Side-chain replacements in a minibinder against dTTP/UTP pyrophosphatase

The target is dTTP/UTP pyrophosphatase from Alkaliphilus metalliredigens, possibly a single domain of the protein. Its site combines an exposed strand edge, the loop leading into that strand, and the face of a neighboring helix. All structures and binding effects described here are computed predictions, with no experimental measurement behind them.

Target sequence: MERLILASNSPRRKEILQNLHVKFDIIVSDVDEVFNEKDHPAKIVETLAYLKAEDVANRIDRDAIIIGADTIVVKNGIIGKPKNKQDARDILRTLSGDVHEVITGIVVLDTSSGYTVIDHVVTEVYMKKITDEEIERYIATGEPMDKAGAYGIQGRAAVFVEKIVGDYYNVVGLPICKLGEVLHKHFHINLL

Starting binder, 64 residues: MVKLTKEEKKALHEIRMFLIETGAYAVKFPDGGILIAERIEKEEDKKKFEKLAEKLKKLIEKRR

Predicted complex (target, then binder):
């Protein structure tokens, strides 16, 4: 059993940590993602990240450092996963030719002491103007349907992103630079 | 955190939710239950944090 636990079923977050050759376990939380849409987006993602980490902490009976995360796309409100293909079209048209934010909440929780760090990271994402033909071809890949904002920056939507201001890995789903700083300063764990 | 009572877990949950609401980013347990919060800027929020932390401290002290 590893000291680090990722409280997430996200394959993207798993891959980010695996690429650092860090030893960790995955324990998936079972919490409802319920939030008040009137709350500030940063507080929403911090709360959801915390609830995932807390759920895992309450289910294990060992010393561990638990990492929780939650990622949202924000443009005049929170943009979730598309409900269907038409919703995916509407979302992509909204993001097209404009800037939006990706906000990830992170929580690191030590079960032995109860020590907890809660924070968030914001990245601005600039998209080119996307034609209706490009939107249809992208939707046909199936990639949009399980992603907030109807796109994934690591996949075939890479051709839509003109630039970012902030942490690229935050857009993927785990702001590894900030996470590494938190783990080092507060938990004495070095990712590198 | 291992071996916290149900009542203590609830009190700790309230503290952590309060830290999120106020924009603070850390809770530290010095040995035996004194809590330190960082980045709480408003004096009224500091006072409320102290009341929540004292509640948890009293719950822990009862079982010693």
């Amino acid at each position: 059993m590893e000291r680090l636990i990722l409280a997430s079923n996200s394959p993207r977050r798993k891959e980010i940590l695996q690429n650092l050759h860090v030893k960790f376990d995955i324990i998936v939380s079972d919490v409802d993602e319920v939030f008040n849409e009137k709350d500030h987006p940063a507080k929403i993602v911090e709360t959801l990240a915390y609830l995932k980490a807390e759920d895992v902490a309450n289910r294990i009976d060992r010393d561990a450092i638990i990492i929780g995360a939650d990622t949202i796309v924000v443009k005049n409100g929170i943009i979730g996963k598309p409900k269907n293909k038409q919703d995916a079209r509407d979302i992509l048209r909204t993001l097209s030719g404009d800037v939006h934010e990706v906000i990830t909440g992170i929580v690191v929780l030590d079960t032995s002491s109860g020590y907890t760090v809660i924070d968030h990271v914001v990245t601005e994402v600039y998209m080119k103007k996307i034609t209706d033909e490009e939107i249809e071809r992208y939707i046909a890949t199936g990639e949009p349907m399980d992603k907030a904002g109807a796109y994934g920056i690591q996949g075939r939507a890479a051709v839509f992103v003109e630039k970012i201001v902030g942490d690229y890995y935050n857009v993927v789903g785990l702001p590894i630079c900030k996470l590494g700083e938190v783990l080092h300063k507060h938990f004495h764990i070095n990712l590198l | 955190m291992v071996k916290l009572t149900k009542e203590e877990k609830k009190a700790l949950h309230e503290i952590r939710m309060f830290l999120i609401e106020t924009g603070a980013y850390a809770v530290k347990f010095p040995d035996g239950g004194i809590l330190i919060a960082e980045r709480i800027e408003k004096e009224e929020d500091k006072k409320k944090f102290e009341k929540l932390a004292e509640k948890l401290k009293k719950l822990i002290e009862k079982r010693r």

The binder's first helix lies against the target helix, with His13 hydrogen bonding to target Glu54, and Met17 and Ile20 resting on target Thr47 and Tyr50. Binder Arg16 lies along target Tyr50 and Leu109 and hydrogen bonds to Thr116 and the Gly114 backbone. In the binder's first strand, Tyr25 and Val27 pair through their backbones with target Ile118 and Thr116. Each trial is made from, and compared with, the best design so far, called the parent sequence.

Trial 1 makes the replacements H13Y, Y25L and K28Y, and the variant is expected to be a weaker binder. In the parent sequence, His13 bonds to target Glu54, the Tyr25 ring covers target Val117 and His186, and Lys28 leans on target Tyr115. The variant cannot be placed reliably, so it is unclear which of these contacts suffers.

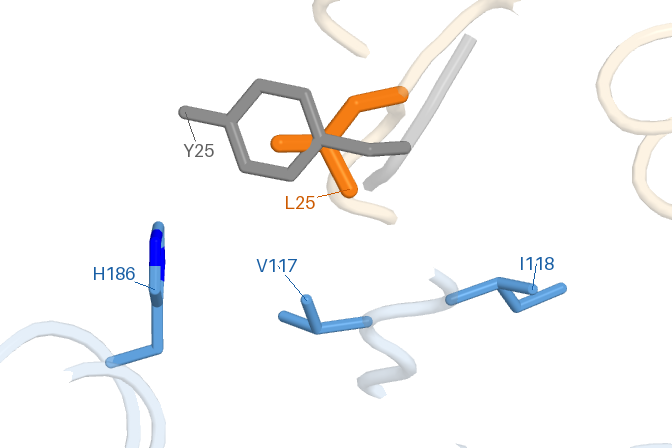
Y25L beside target Val117, Ile118 and His186, with the old side chain in gray, the new one in orange and target residues in blue. Each close-up shows one of several predicted models, with close polar atoms joined by dashes; some don't hold up in repeat predictions, and the text doesn't count them.

Trial 2, with K3P, H13A and Y25V, is inferior by the score. Binder Lys3, in the N-terminal loop, only grazes the target. Alanine cannot reproduce the histidine's bond to target Glu54, and valine offers less surface than tyrosine. Both are plausible costs, though no dependable pose confirms them.

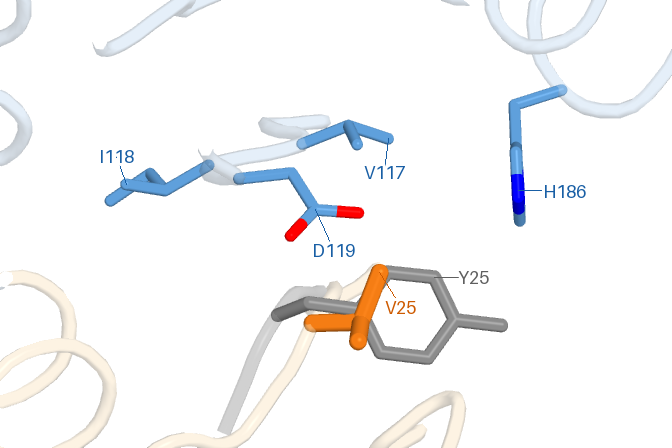
Y25V near target Val117, Ile118, Asp119 and His186.

Trial 3 combines A26I, V27L and F29L, and weaker binding is expected. These replacements sit in and just after the binder's pairing strand, where Val27 bonds to the target Thr116 backbone and Phe29 covers target Ser113 and Gly114. The stretch stays hydrophobic, which suggests a problem of shape, but the new arrangement is uncertain.

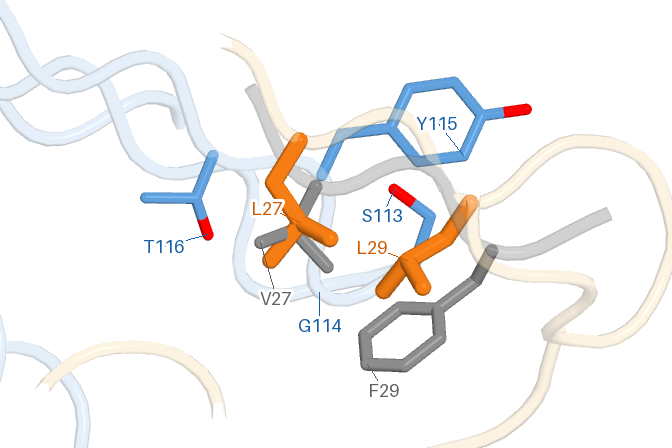
F29L and V27L along target Ser113 through Thr116.

Trial 4 introduces H13P, Y25D and A26F, and comes out about level by the score. Binder Asp25 gives up the tyrosine's packing and the backbone bond to target Ile118, while Pro13 touches target Glu54 without a hydrogen bond. The binder shifts: Phe26 meets target Tyr115, Lys3 forms a salt bridge with target Asp63, and Leu4 pairs with the target Ser112 backbone. Gains and losses appear to cancel, and the parent sequence stays.

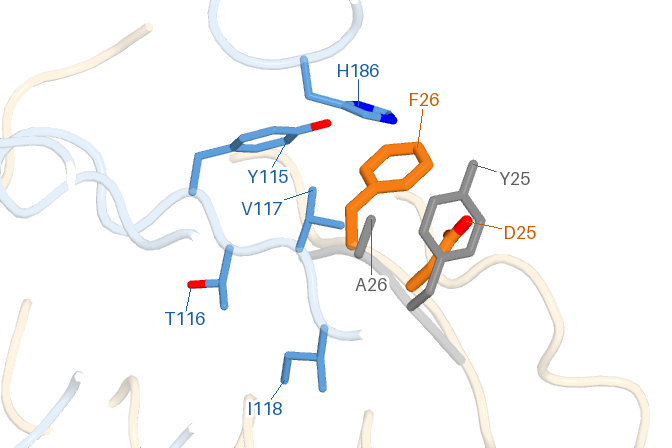
Y25D and A26F with target Tyr115 through Ile118 and His186.

Trial 5 tests R16K, Y25W and R39S, giving a design that is inferior by the score. Lysine keeps the charge of binder Arg16 but lacks the broad guanidinium group suited to bonding with both target Gly114 and Thr116. Serine also cannot retain the salt bridge from binder Arg39 to target Asp119. Without a trustworthy pose, these effects cannot be separated from that of the bulky tryptophan.

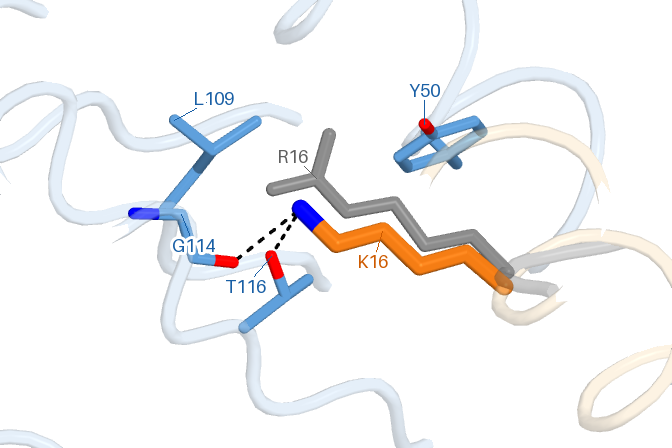
R16K among target Tyr50, Leu109, Gly114 and Thr116.

Trial 6 carries R16S, I20R and E21Y, and is expected to be a much weaker binder. All three lie in the binder's first helix. Serine has little of the reach of Arg16, and a long, charged side chain replaces Ile20 where it nestles against target Thr47, Tyr50 and Ile118. Disruption of this central packing is a likely cause, although the model finds no convincing placement.

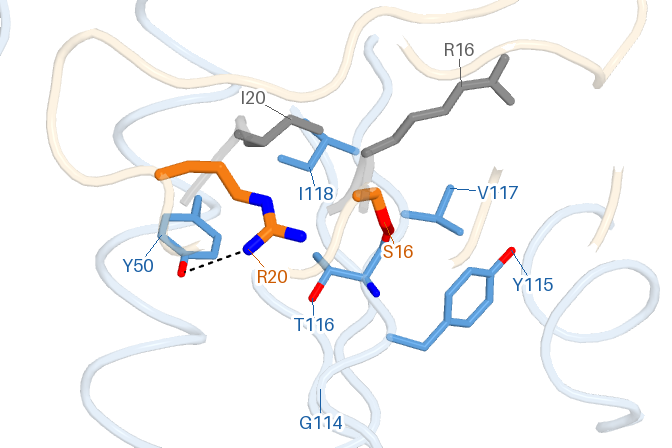
I20R and R16S near target Tyr50 and Gly114 through Ile118, with the old binder laid onto the new pose.

Trial 7 pairs R16F with A26Y and is inferior by the score. Phenylalanine cannot supply the hydrogen bonds of binder Arg16, and tyrosine adds bulk where Ala26 only skims the target strand. Either could matter, as the pose is unresolved. The starting design remains the parent sequence.

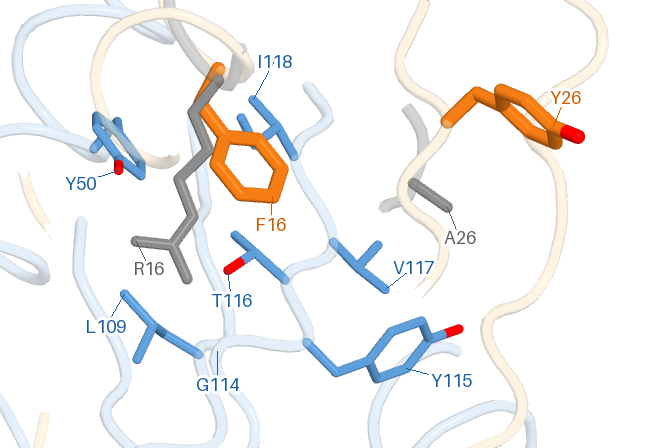
R16F and A26Y with target Tyr50, Leu109 and Gly114 through Ile118.

Trial 8 makes R16Q, K28M and F29T, with little change in expected binding. Binder Gln16 still contacts target Tyr50 and bonds to Thr116, so a neutral polar side chain seems able to do part of arginine's work. Binder Met28 keeps the contact with target Tyr115, while Thr29 loses the ring's packing. Elsewhere, binder Lys3 gains a salt bridge to target Asp63, but binder Met17 and Ile20 come off target Tyr50. The replacements are not kept.

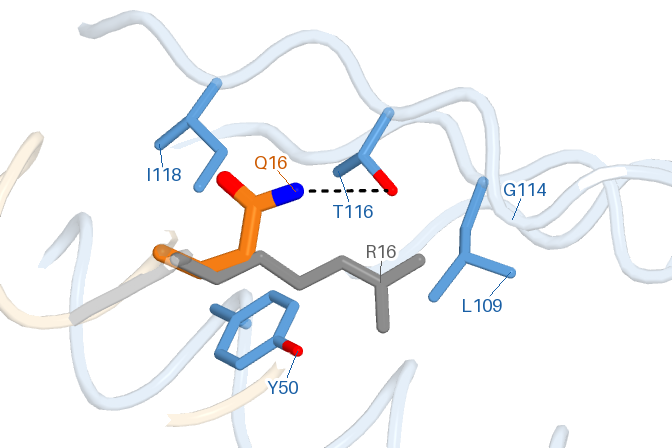
R16Q with target Tyr50, Leu109, Gly114, Thr116 and Ile118.

Trial 9 uses H13P and Y25N, and the result is expected to be a stronger binder. Locally, contact shrinks: Pro13 only brushes the target helix, and Asn25 loses the ring's packing while keeping the backbone bond to target Ile118. The binder shifts, however, bringing Lys3 into a salt bridge with target Asp63 and Leu4 against target Ser113, with a backbone bond to Ser112. Trial 4, which shares H13P, shows similar anchoring but loses the Ile118 bond, so having both may be the advantage. The two replacements enter the parent sequence.

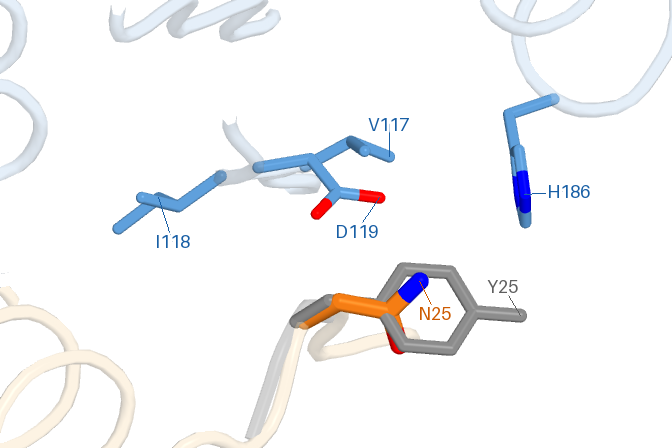
Y25N beside target Val117, Ile118, Asp119 and His186.

Trial 10 brings in M1H, V2Y and R39K, and is superior by the score. Binder His1 and Tyr2 make only glancing contact with the target loop around Ser113, and Lys39 does not maintain the salt bridge to target Asp119. The contacts do not explain the gain. All three replacements are carried forward.

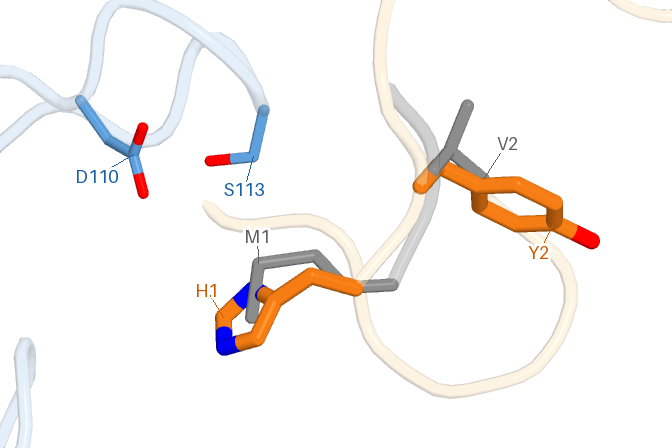
M1H and V2Y near target Asp110 and Ser113.

Trial 11, comprising P13R, R16N and A26Q, is about equal to the parent sequence by the score. Binder Arg13 forms a salt bridge with target Glu54, Asn16 hydrogen bonds to target Tyr50, and Gln26 makes little contact. As the pose moves, binder His1 reaches target Asp63, but the Lys3 salt bridge and the Leu4 contacts disappear. The new bonds may simply offset the lost ones, and the variant is set aside.

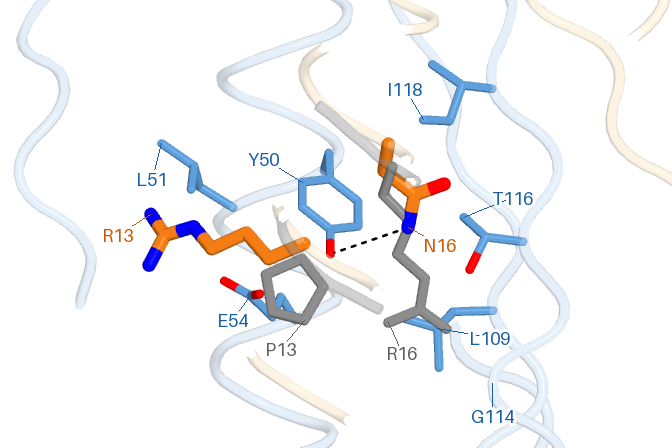
R16N and P13R with target Tyr50, Glu54, Thr116 and Ile118.

Trial 12 makes K3S and K39N, leaving expected binding essentially unchanged. Binder Ser3 trades the salt bridge with target Asp63 for a hydrogen bond to Ser112, and Asn39, like the lysine, finds no lasting partner. A new salt bridge from binder Lys6 to target Asp61 may help compensate, while binder Arg16 loses its bond to target Gly114. The parent sequence is retained.

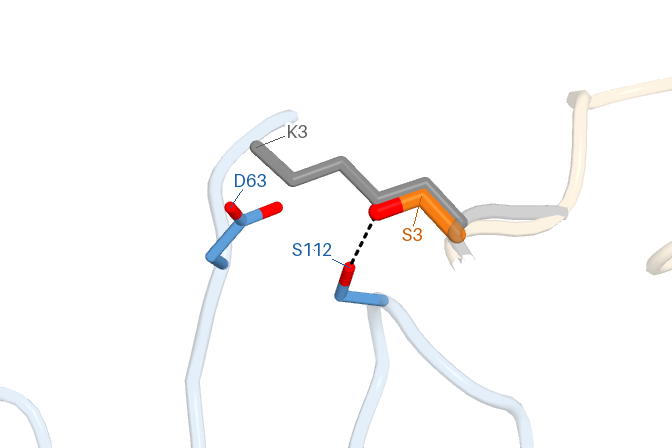
K3S beside target Asp63 and Ser112.

Trial 13 combines A24P, N25K and K28I, and is far inferior by the score. In the parent sequence, Asn25 bonds to target Asp119 as well as the Ile118 backbone. Proline just before the binder strand could distort that pairing, and lysine may not match the short amide's geometry. Isoleucine also alters the side chain facing target Tyr115. No reliable pose distinguishes these possibilities.

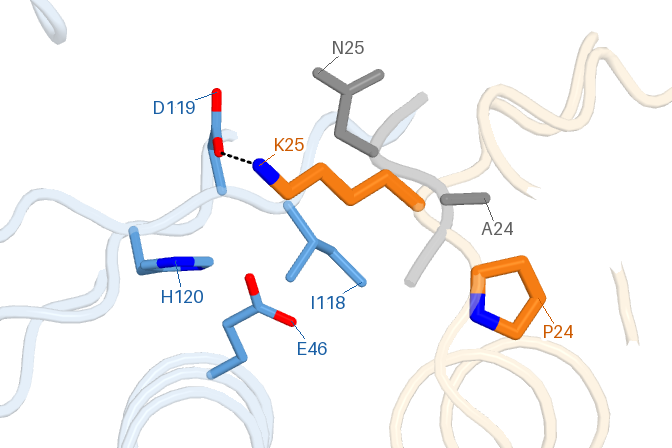
N25K and A24P near target Glu46, Ile118, Asp119 and His120.

Trial 14 joins P13E with K28I, and much weaker binding is expected. Binder Glu13 would put a negative charge near target Glu54, and branched isoleucine may fit against target Tyr115 less easily than flexible lysine. Both ideas are inferences from the old contacts, since the variant's placement is uncertain and K28I is never tested alone.

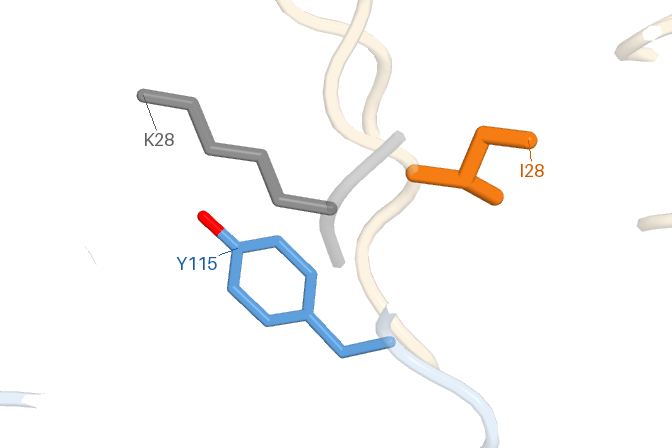
K28I next to target Tyr115.

Trial 15 applies L4S, K28F and F29L, yielding a design far inferior by the score. Binder Leu4, Lys28 and Phe29 rest on target Ser113, Tyr115 and Gly114, respectively, so three adjoining contacts change at once. Serine can still bond through its backbone but offers little packing surface. The hold on this stretch may be lost, though the model gives no firm pose.

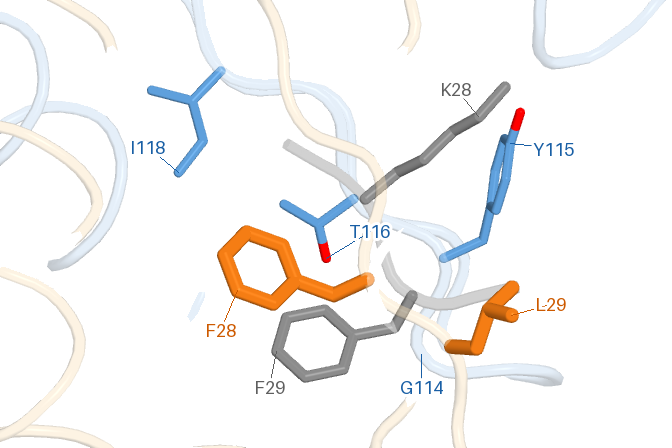
K28F and F29L near target Gly114, Tyr115, Thr116 and Ile118, with the old binder laid onto the new pose.

Trial 16 makes K3R, V27L and F29I, and is expected to be a stronger binder. Binder Arg3 keeps the salt bridge to target Asp63 and adds a hydrogen bond to Ser112, combining what lysine and serine each do at this position. Binder Leu27 preserves the backbone bond to target Thr116, Ile29 still covers target Gly114, and binder Glu21 gains a salt bridge to target Lys43. The added polar contacts plausibly help, but no replacement is isolated. All three are kept.

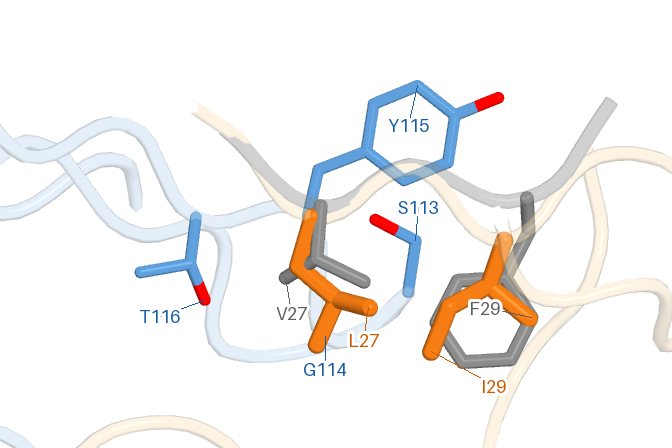
F29I and V27L along target Ser113 through Thr116.

The design from trial 16 is the best overall, carrying M1H, V2Y, K3R, H13P, Y25N, V27L, F29I and R39K. It is far superior to the start by the score, and its interface is predicted with moderate confidence.

Final binder: HYRLTKEEKKALPEIRMFLIETGANALKIPDGGILIAEKIEKEEDKKKFEKLAEKLKKLIEKRR

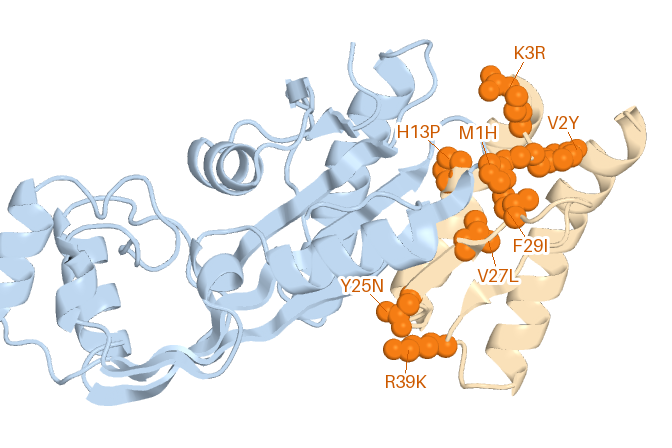
The whole final complex, with the target in pale blue, the binder in pale orange and side chains that differ from the start as orange spheres.

The predictions favor a binder that holds the target's strand, helix and loop together. Along the strand, binder positions 25 and 27 pair with the backbones of target Ile118 and Thr116, with asparagine at 25 and valine or leucine at 27 in the better designs. Position 16 appears to need a side chain that both packs and hydrogen bonds around target Tyr50 and Thr116: arginine is retained, and glutamine and asparagine are tolerated in combination with other replacements. Binder Met17, Leu19 and Ile20 supply hydrophobic contact across target Thr47, Tyr50 and Ile118, flanked by binder Glu21 opposite target Lys43. Near the loop, the predictions favor binder Arg3 facing target Asp63, Leu4 against target Ser112 and Ser113, flexible Lys28 on target Tyr115, and isoleucine or phenylalanine at 29 over target Gly114. Bonds from binder positions 13 and 39 to target Glu54 and Asp119 appear dispensable.

The predictions disfavor variants with lysine, serine or phenylalanine at binder position 16, arginine at 20, proline at 24, leucine, valine, tryptophan or lysine at 25, isoleucine or an aromatic ring at 28, or leucine at 29. Each of these appears only alongside other replacements, so the caution applies most firmly to the combinations tested.